Client: The target is bacterial nitrite reductase (cytochrome; ammonia-forming): MAGGRTEGSRGGHPAPDLELRNRALDELVALIHDLAASRTGGRSDEALAGARALQRKAQFMVDFVEAENSMGFHAPQEAARILGEAIDYARQGQLALRGELSPRP

The starting minibinder is: PFDLLMEFHMLRSEGMTADEIIRTLSPMAIRAVREAAGSADEARVRRVVERFVRALMPEGAESGEPPDLNAGQEANDEFEALMAAA

Predicted complex (target, then binder):
């Protein structure tokens, strides 16, 4: 018997999606900042509604994954899929504020 | 402050079924809405909690059906709107 794997340790696995989680949080924070700046810059609530809805979707998905992890529910493939959706929603929100909806005169 | 998603996950971590969670979470949510907004439409709060729980614990979950996070988010938005109402 080789006995070479010390695989009694789960710590040998890659950390579950920490990098992906950090990316999702970064994108979410960027969107939140952009929403605040746009509101301070005078955009109406109507003009911001779409980006706010995307922010709420992304926030909920991050919160869901964080709550799953804190309660011991570990599903790394599902978490990665959910975090990927969160990143996509947050990026869509940022693009809506920057590229598509320049402040109207 | 009452957090519907965190309370849901705590009850789920205790091994409760969707029906058990709905029965337990609904009165907590009604109390939270009453405290935050001064009154609560109890039937509406119960329906929102049920939609929330059913979205996150679908009937097919044991056979791998994933939670419907968009529906869950929409129910959570409605709950937060009830919390914010005067």
């Amino acid at each position: 018997m080789a006995g070479g794997r010390t695989e009694g340790s789960r710590g040998g696995h890659p950390a579950p999606d920490l990098e992906l989680r950090n990316r999702a949080l970064d994108e979410l924070v960027a969107l939140i900042h952009d929403l605040a700046a746009s509101r301070t810059g005078g955009r109406s609530d109507e003009a911001l509604a779409g980006a706010r809805a995307l922010q709420r979707k992304a926030q909920f998905m991050v919160d869901f994954v964080e709550a799953e992890n804190s309660m011991g529910f570990h599903a790394p493939q599902e978490a990665a899929r959910i975090l990927g959706e969160a990143i996509d929603y947050a990026r869509q929100g940022q693009l809506a504020l920057r590229g598509e909806l320049s402040p109207r005169p | 402050p009452f957090d519907l998603l965190m309370e849901f996950h705590m009850l789920r971590s205790e091994g409760m079924t969707a029906d058990e969670i709905i029965r337990t979470l609904s009165p907590m949510a009604i109390r939270a809405v009453r405290e935050a907004a001064g009154s609560a439409d109890e039937a509406r709060v119960r329906r929102v909690v049920e939609r929330f729980v059913r979205a996150l614990m679908p009937e097919g979950a044991e056979s791998g059906e994933p939670p419907d996070l968009n529906a869950g988010q929409e129910a959570n938005d409605e709950f937060e709107a009830l919390m914010a109402a005067a």

Consultant: All structures and binding changes here are computed predictions, not laboratory measurements.

Client: Evaluate the combined effect of His9→Ala, Gly72→Ala and Gln73→Glu on the binder's affinity.

Consultant: Predicted affinity increases, making this mutant the current lead. In binder helix 4, Glu73 still lies against target Arg56, Lys57 and Phe60 and adds a salt bridge to Lys57. Binder Glu74 also pairs with that lysine, while binder Asn70 loses its hydrogen bond to it. Ala72 rests on target Phe60, which glycine only grazed. In helix 1, Ala9 trades histidine's contacts with target Phe64, Ala67 and Glu68, including a hydrogen bond, for Met71. Better charge pairing may help, but no edit can be credited alone.

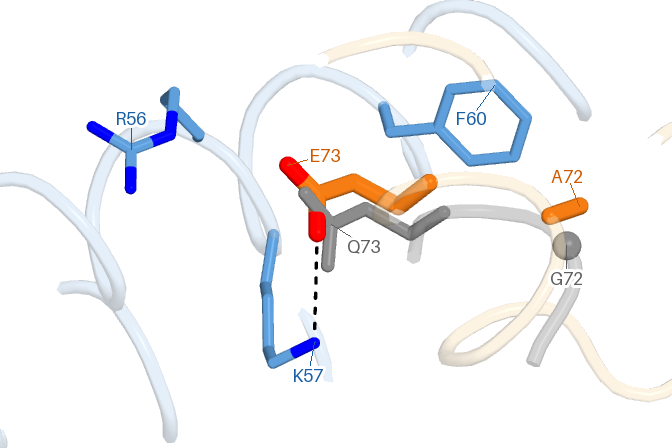
Gln73→Glu and Gly72→Ala beside target Arg56, Lys57 and Phe60, with old side chains gray, new ones orange and target residues blue. Dashes in these pictures mark polar contacts in a single prediction; some don't hold up in repeat predictions, and the text doesn't count them.

Client: True or false: Leu56→Lys, Leu69→Val and Asn70→Gln together would cost some binding.

Consultant: True, the predicted loss is large, with no reliable bound arrangement. In the current lead, Leu56 of helix 3 touches target Phe64. From helix 4, Leu69 nestles against target Met61, Phe64 and Ile82, and Asn70 hydrogen-bonds to target Tyr89. Adding a charge and shortening a side chain probably spoil this hydrophobic fit.

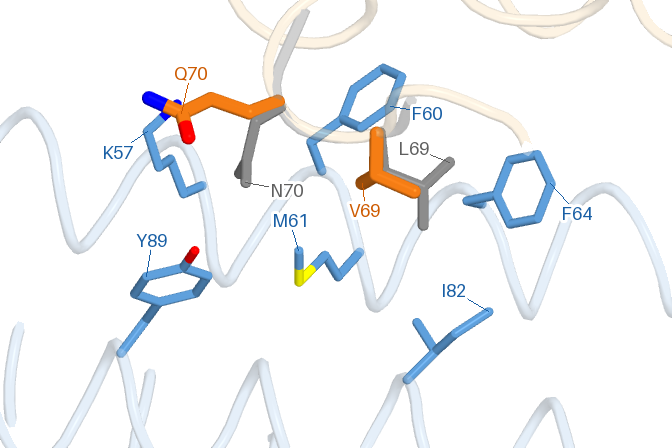
Leu69→Val and Asn70→Gln, overlaid on the earlier pose, near target Met61, Phe64, Ile82 and Tyr89.

Client: Report the expected outcome of Leu5→Arg relative to the current lead.

Consultant: Likely much impaired. Leu5, in binder helix 1, lies against target Phe60, Asp63, Phe64 and Ala67, whereas the mutant cannot be placed with confidence. Arginine could in principle pair with the aspartate, but the mostly nonpolar surroundings seem ill suited to its charge.

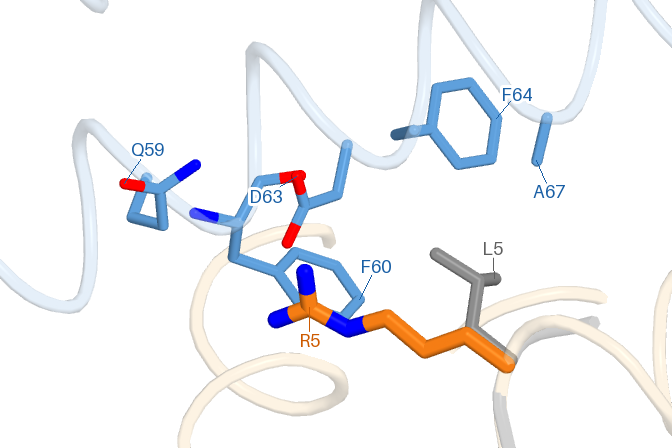
Leu5→Arg, overlaid on the earlier pose, near target Phe60, Asp63, Phe64 and Ala67.

Client: Does the mutant with Met6→Glu, Pro67→Arg and Ala72→Leu retain, exceed or fall short of the current lead's binding?

Consultant: It is predicted to fall far short, and its placement is uncertain. Before the edits, binder Met6 sits on target Ala67, the loop residue Pro67 skims target Phe64, and Ala72 meets target Phe60. New charges near nonpolar surface, or crowding by leucine, could be responsible.

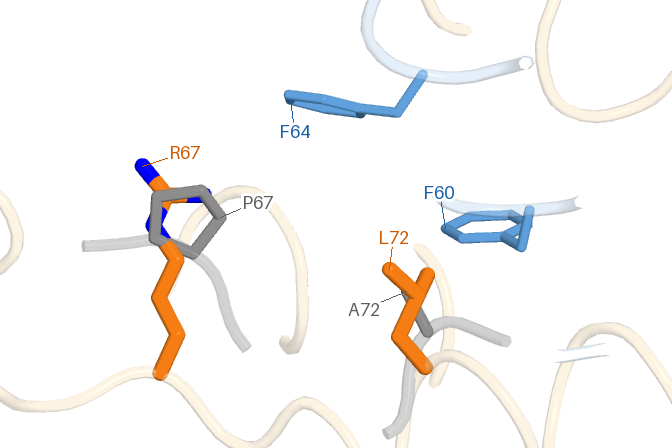
Pro67→Arg and Ala72→Leu, overlaid on the earlier pose, near target Phe60 and Phe64.

Client: Give me a call on Leu5→Met: keep, cut or indifferent?

Consultant: Cut; predicted binding worsens sharply, and no dependable complex emerges. Methionine is hydrophobic too, so that property alone appears insufficient. Leucine's branched shape may fit against target Phe60, Asp63, Phe64 and Ala67 in a way a longer, flexible chain cannot.

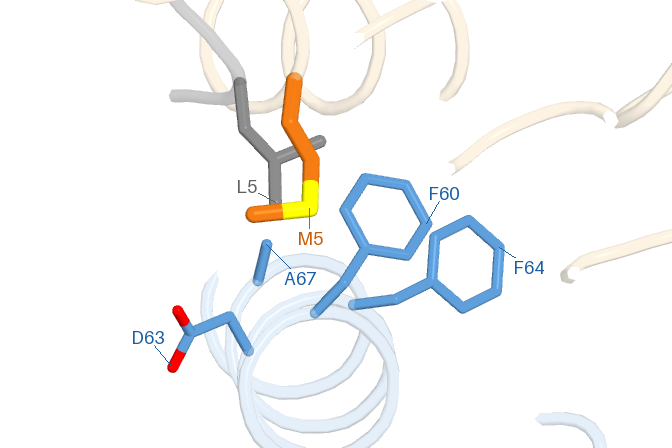
Leu5→Met beside target Phe60, Asp63, Phe64 and Ala67.

Client: How does Ala9→Glu affect affinity?

Consultant: Computed affinity increases, and this becomes the current lead. Alanine touched target Met71; glutamate instead lies along target Ala67 and Glu68, recovering some of the original histidine's packing. It also brings two negative charges close together, normally a penalty, so the contacts don't fully explain the gain.

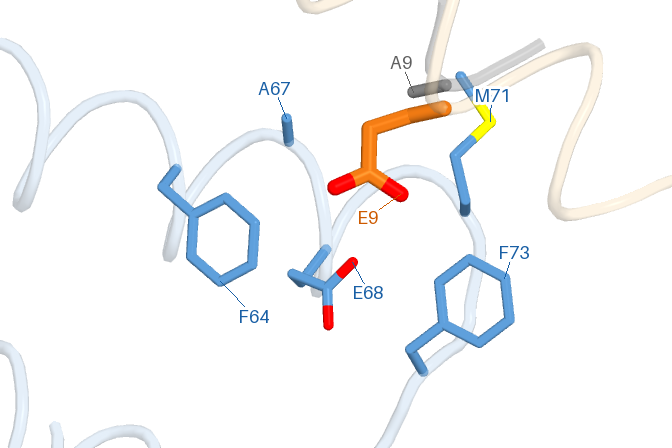
Ala9→Glu beside target Ala67, Glu68 and Met71.

Client: True or false: Arg12→Trp would cost some binding.

Consultant: True, much of the predicted binding is lost. Arg12, in binder helix 1, forms a salt bridge with target Glu68 and leans on target Phe73. Tryptophan only brushes Glu68, and binder Ser13 also loses Phe73. A bulky neutral ring apparently cannot replace arginine's combination of charge and reach.

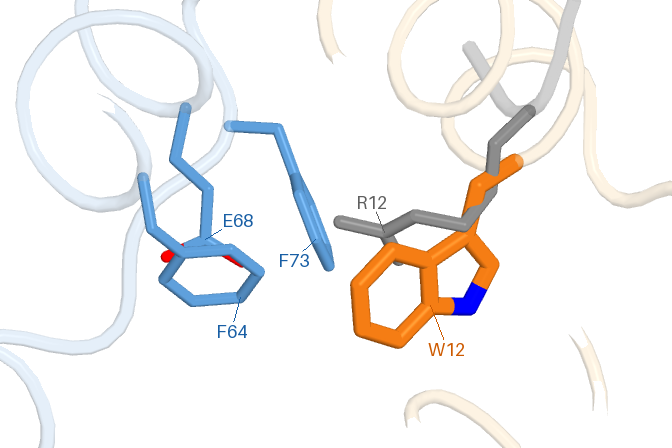
Arg12→Trp beside target Phe64, Glu68 and Phe73.

Client: What is the expected outcome of Met6→Phe, Glu9→Arg and Glu73→Pro together?

Consultant: Likely impaired, with the binder sitting differently. Phe6 gives up methionine's contact with target Ala67 and merely grazes target His33. Arg9 and Pro73 find no lasting partners, so the salt bridges Glu73 makes to target Arg56 and Lys57 in the current lead disappear. Proline may also distort helix 4.

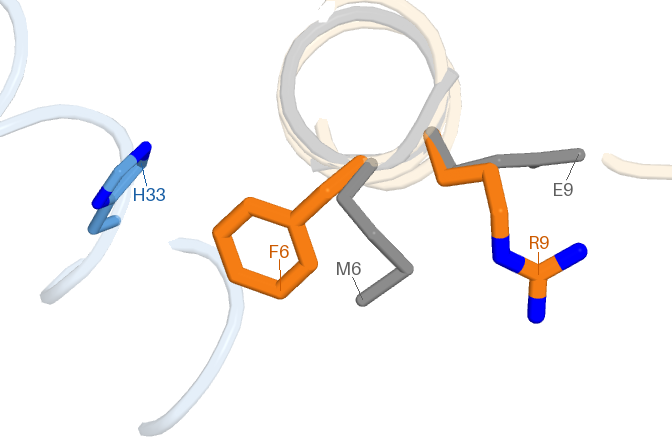
Glu9→Arg and Met6→Phe near target His33, with the old binder overlaid on the new pose.

Client: Determine whether Glu9→Arg, Arg12→Gln and Asp77→Asn together retain, exceed or fall short of the current lead's binding.

Consultant: They fall far short in the prediction, which yields no trustworthy arrangement. The edits remove the charges behind two salt bridges, binder Arg12 to target Glu68 and binder Asp77, in helix 4, to target Arg56. Arginine at position 9, a site next to target Glu68, evidently does not compensate.

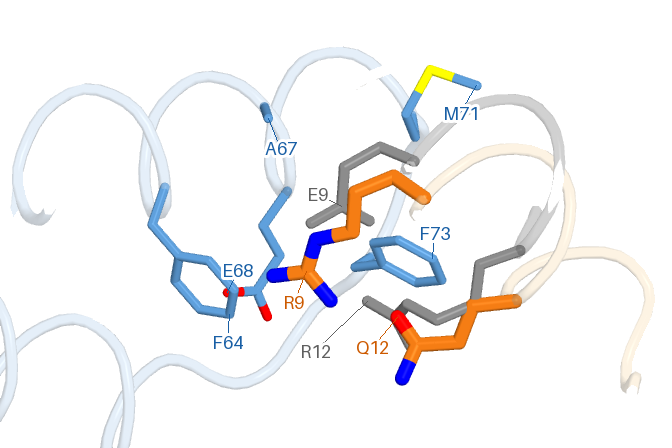
Glu9→Arg and Arg12→Gln beside target Ala67, Glu68 and Phe73.

Client: Keep, cut or indifferent on Leu56→Arg, Glu73→Arg and Asp77→Gly?

Consultant: Cut; modelled binding is far worse, with no settled pose. Binder Glu73 and Asp77 normally complement the target's positive Arg56 and Lys57 patch, which would probably repel arginine. The binder also swaps its leucine against target Phe64 for a charged residue, so the causes are entangled.

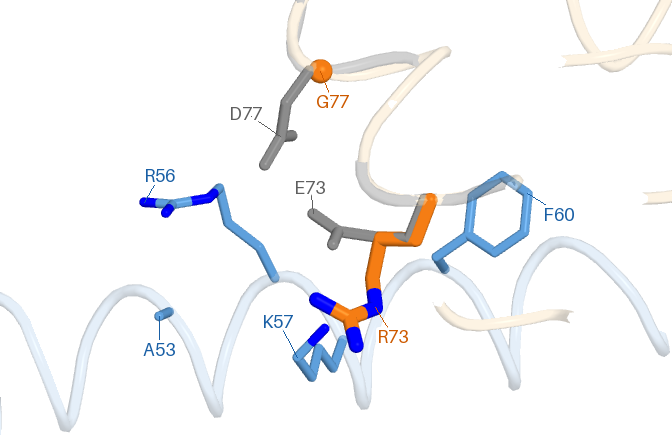
Glu73→Arg and Asp77→Gly, overlaid on the earlier pose, near target Arg56, Lys57 and Phe60.

Client: Evaluate the effect of Met10→Arg on affinity.

Consultant: Predicted affinity increases, and the edit joins the current lead. This helix 1 position rests on target Met71 both before and after. Arginine's hydrocarbon stem may preserve that packing while its tip favors water, but no new contact accounts for the improvement.

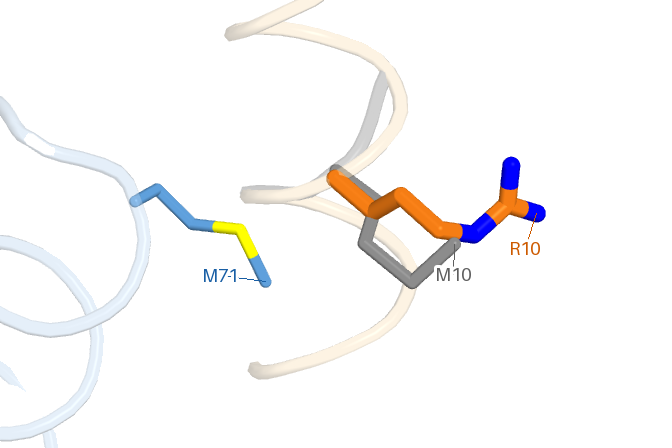
Met10→Arg beside target Met71.

Client: True or false: Leu5→Arg, Leu56→Asp and Asn76→Asp would cost some binding.

Consultant: True, a large loss is predicted. In the current lead, Leu5 touches target Asp63, Phe64 and Ala67, Leu56 meets target Phe64, and Asn76 of helix 4 meets target Phe60. The mutant adopts another pose, where none of the replacements holds a stable contact. Burying charges against those aromatic rings is presumably costly.

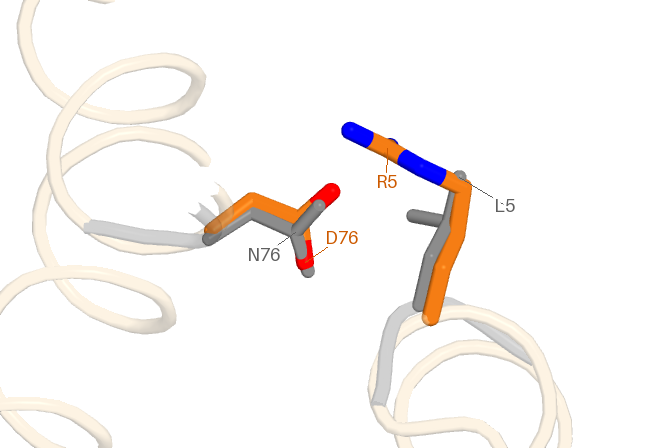
Leu5→Arg and Asn76→Asp, with the old binder overlaid on the new pose and no target residue close enough to draw.

Client: Report the expected outcome of Arg12→Lys, Asn70→Gln and Asp77→Asn.

Consultant: Likely severely impaired, with no convincing complex. Each edit looks conservative, yet each alters a polar link: binder Arg12 to target Glu68, Asn70 to target Tyr89, and Asp77 to target Arg56. Lysine changes the charged group's shape, glutamine adds length and asparagine removes charge. Which matters most is unresolved.

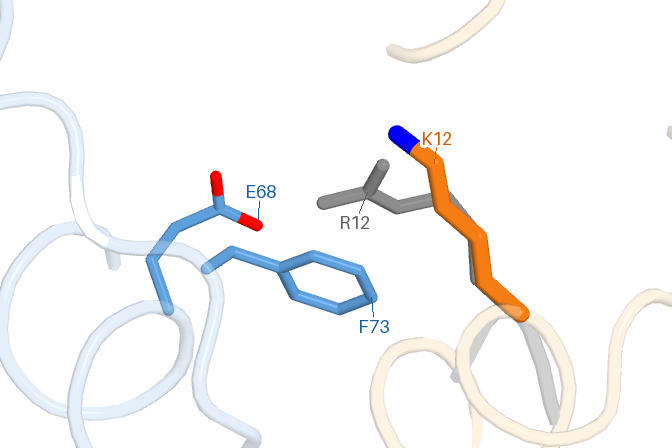
Arg12→Lys, overlaid on the earlier pose, near target Glu68 and Phe73.

Client: Does Asn70→Asp retain, exceed or fall short of the current lead's binding?

Consultant: It is predicted to retain it, and the edit is not carried forward. Aspartate keeps the hydrogen bond to target Tyr89 and adds a salt bridge and a backbone hydrogen bond with target Lys57. Meanwhile, binder Arg10 loses target Met71, which may offset those gains.

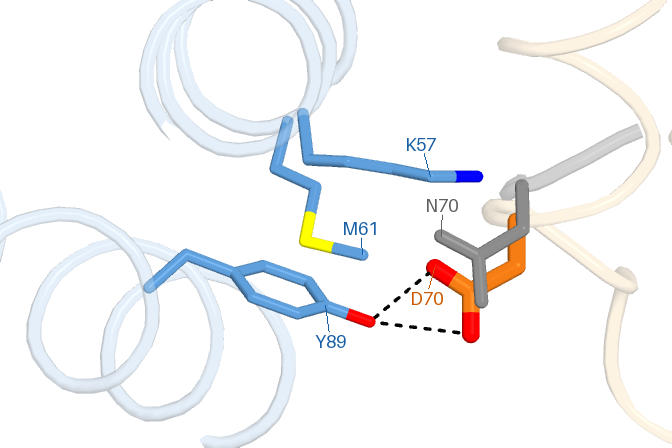
Asn70→Asp beside target Lys57, Met61 and Tyr89.

Client: Your call on Glu9→Trp: keep, cut or indifferent?

Consultant: Cut; expected binding worsens. Tryptophan keeps target Ala67 and Glu68 and adds Phe64, Met71 and Phe73, while binder Leu5 gains target Phe60. However, binder Arg12 loses its salt bridge, Arg10 leaves target Met71, and Ser13 shifts from target Phe73 to Met71. The large ring seems to gain packing at its neighbors' expense.

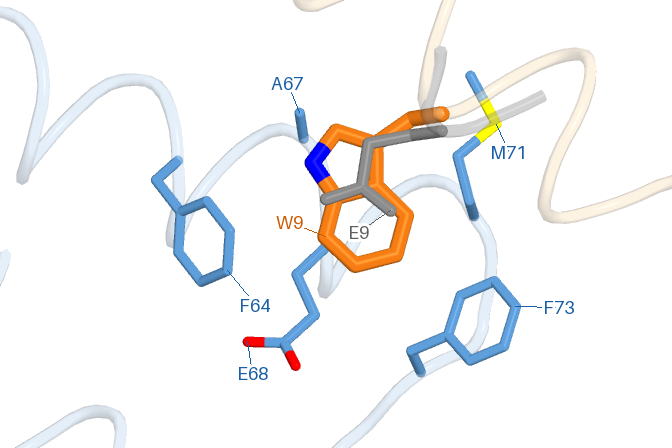
Glu9→Trp beside target Phe64, Ala67, Glu68, Met71 and Phe73.

Client: What do Glu9→Asn, Asn70→Phe and Glu73→Val together do to affinity?

Consultant: Computed affinity decreases steeply, leaving the binder's position uncertain. Valine cannot make glutamate's salt bridges to target Arg56 and Lys57, and phenylalanine cannot reproduce the hydrogen bond to target Tyr89. Those losses are plausible causes, though the edit at binder position 9, beside target Ala67 and Glu68, may contribute.

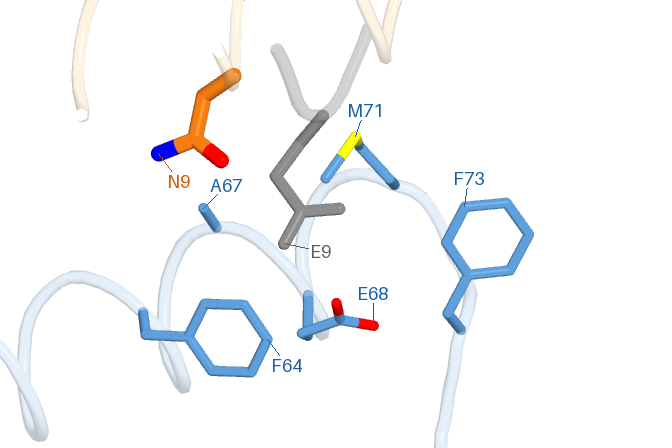
Glu9→Asn beside target Phe64, Ala67 and Glu68.

Client: True or false: Phe52→Leu, Glu73→Arg and Asp77→Ser would cost some binding.

Consultant: True, predicted binding drops heavily, and no credible pose remains. Binder Phe52, in helix 3, normally rests on target Phe60, and leucine offers less surface there. The other edits again remove the acids facing target Arg56 and Lys57 and introduce a positive charge, probably turning attraction into repulsion.

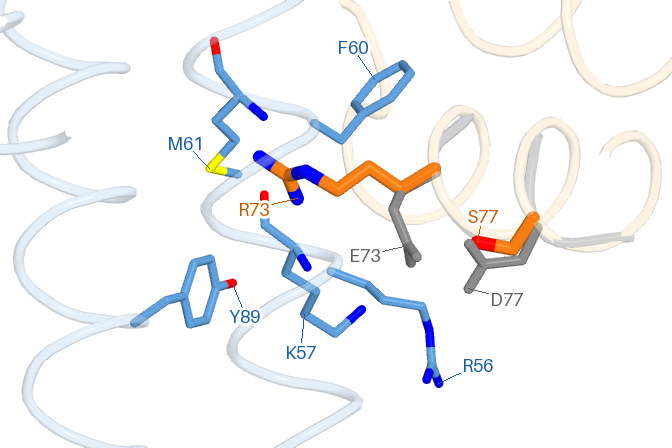
Glu73→Arg and Asp77→Ser, overlaid on the earlier pose, near target Arg56, Lys57 and Phe60.

Client: Report the expected outcome of Arg12→Tyr.

Consultant: Likely greatly impaired. Tyrosine lies against target His74, giving up arginine's contacts with Glu68 and Phe73. Binder Glu9 picks up target Met71, but Arg10 loses it, and binder Leu5 and Met6 both lose target Ala67. As with tryptophan, the missing salt bridge may loosen helix 1's hold.

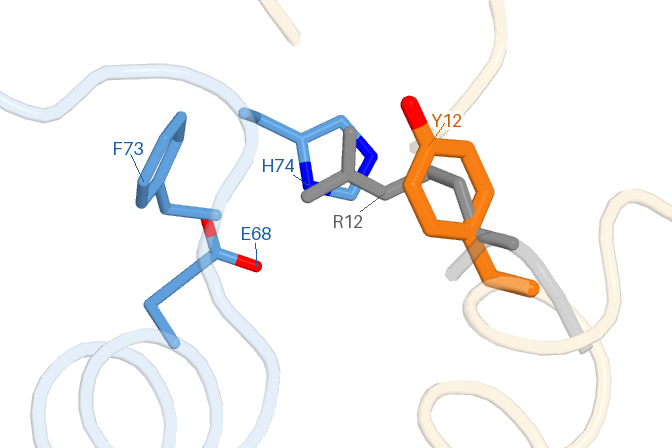
Arg12→Tyr beside target Glu68, Phe73 and His74.

Client: Which design comes out best overall?

Consultant: The one carrying His9→Glu, Met10→Arg, Gly72→Ala and Gln73→Glu. Its interface is confidently modelled, and its predicted binding is far better than the starting design's: PFDLLMEFERLRSEGMTADEIIRTLSPMAIRAVREAAGSADEARVRRVVERFVRALMPEGAESGEPPDLNAAEEANDEFEALMAAA

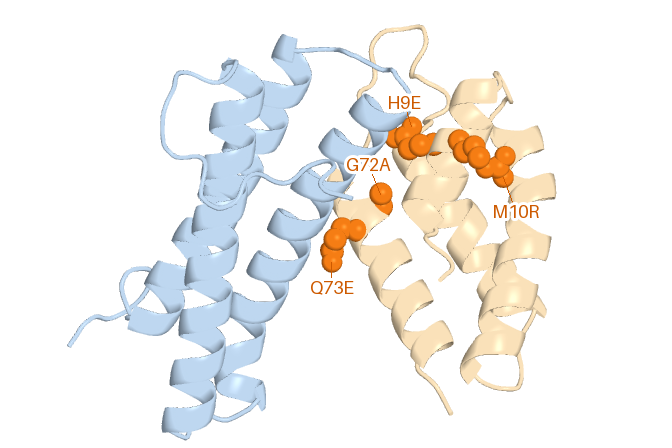
The whole final complex, with the target pale blue, the binder pale orange and side chains that differ from the start as orange spheres.

Client: What does this target want from a binder?

Consultant: The predictions favor a closely fitted, uncharged surface over target Phe60 and Phe64. Binder Leu5, Phe52, Leu56 and Leu69 supply it, with Ala72 and Asn76 alongside. The evidence is clearest for Leu5, where even methionine fares badly; the others change only in combinations.

Around that center, they favor complementary polar groups: acids at binder positions 73 and 77 facing the target's Arg56 and Lys57 patch, arginine at 12 for target Glu68 and Phe73, and asparagine or aspartate at 70 for target Tyr89. Glutamate at binder position 9 and arginine at 10 are also preferred, for less clear reasons.

The predictions argue against charges in the hydrophobic center, positive residues facing the target's basic patch, and aromatic replacements for binder Arg12. They also caution against a bulky ring at binder position 9, where extra contacts come with the loss of a neighboring salt bridge.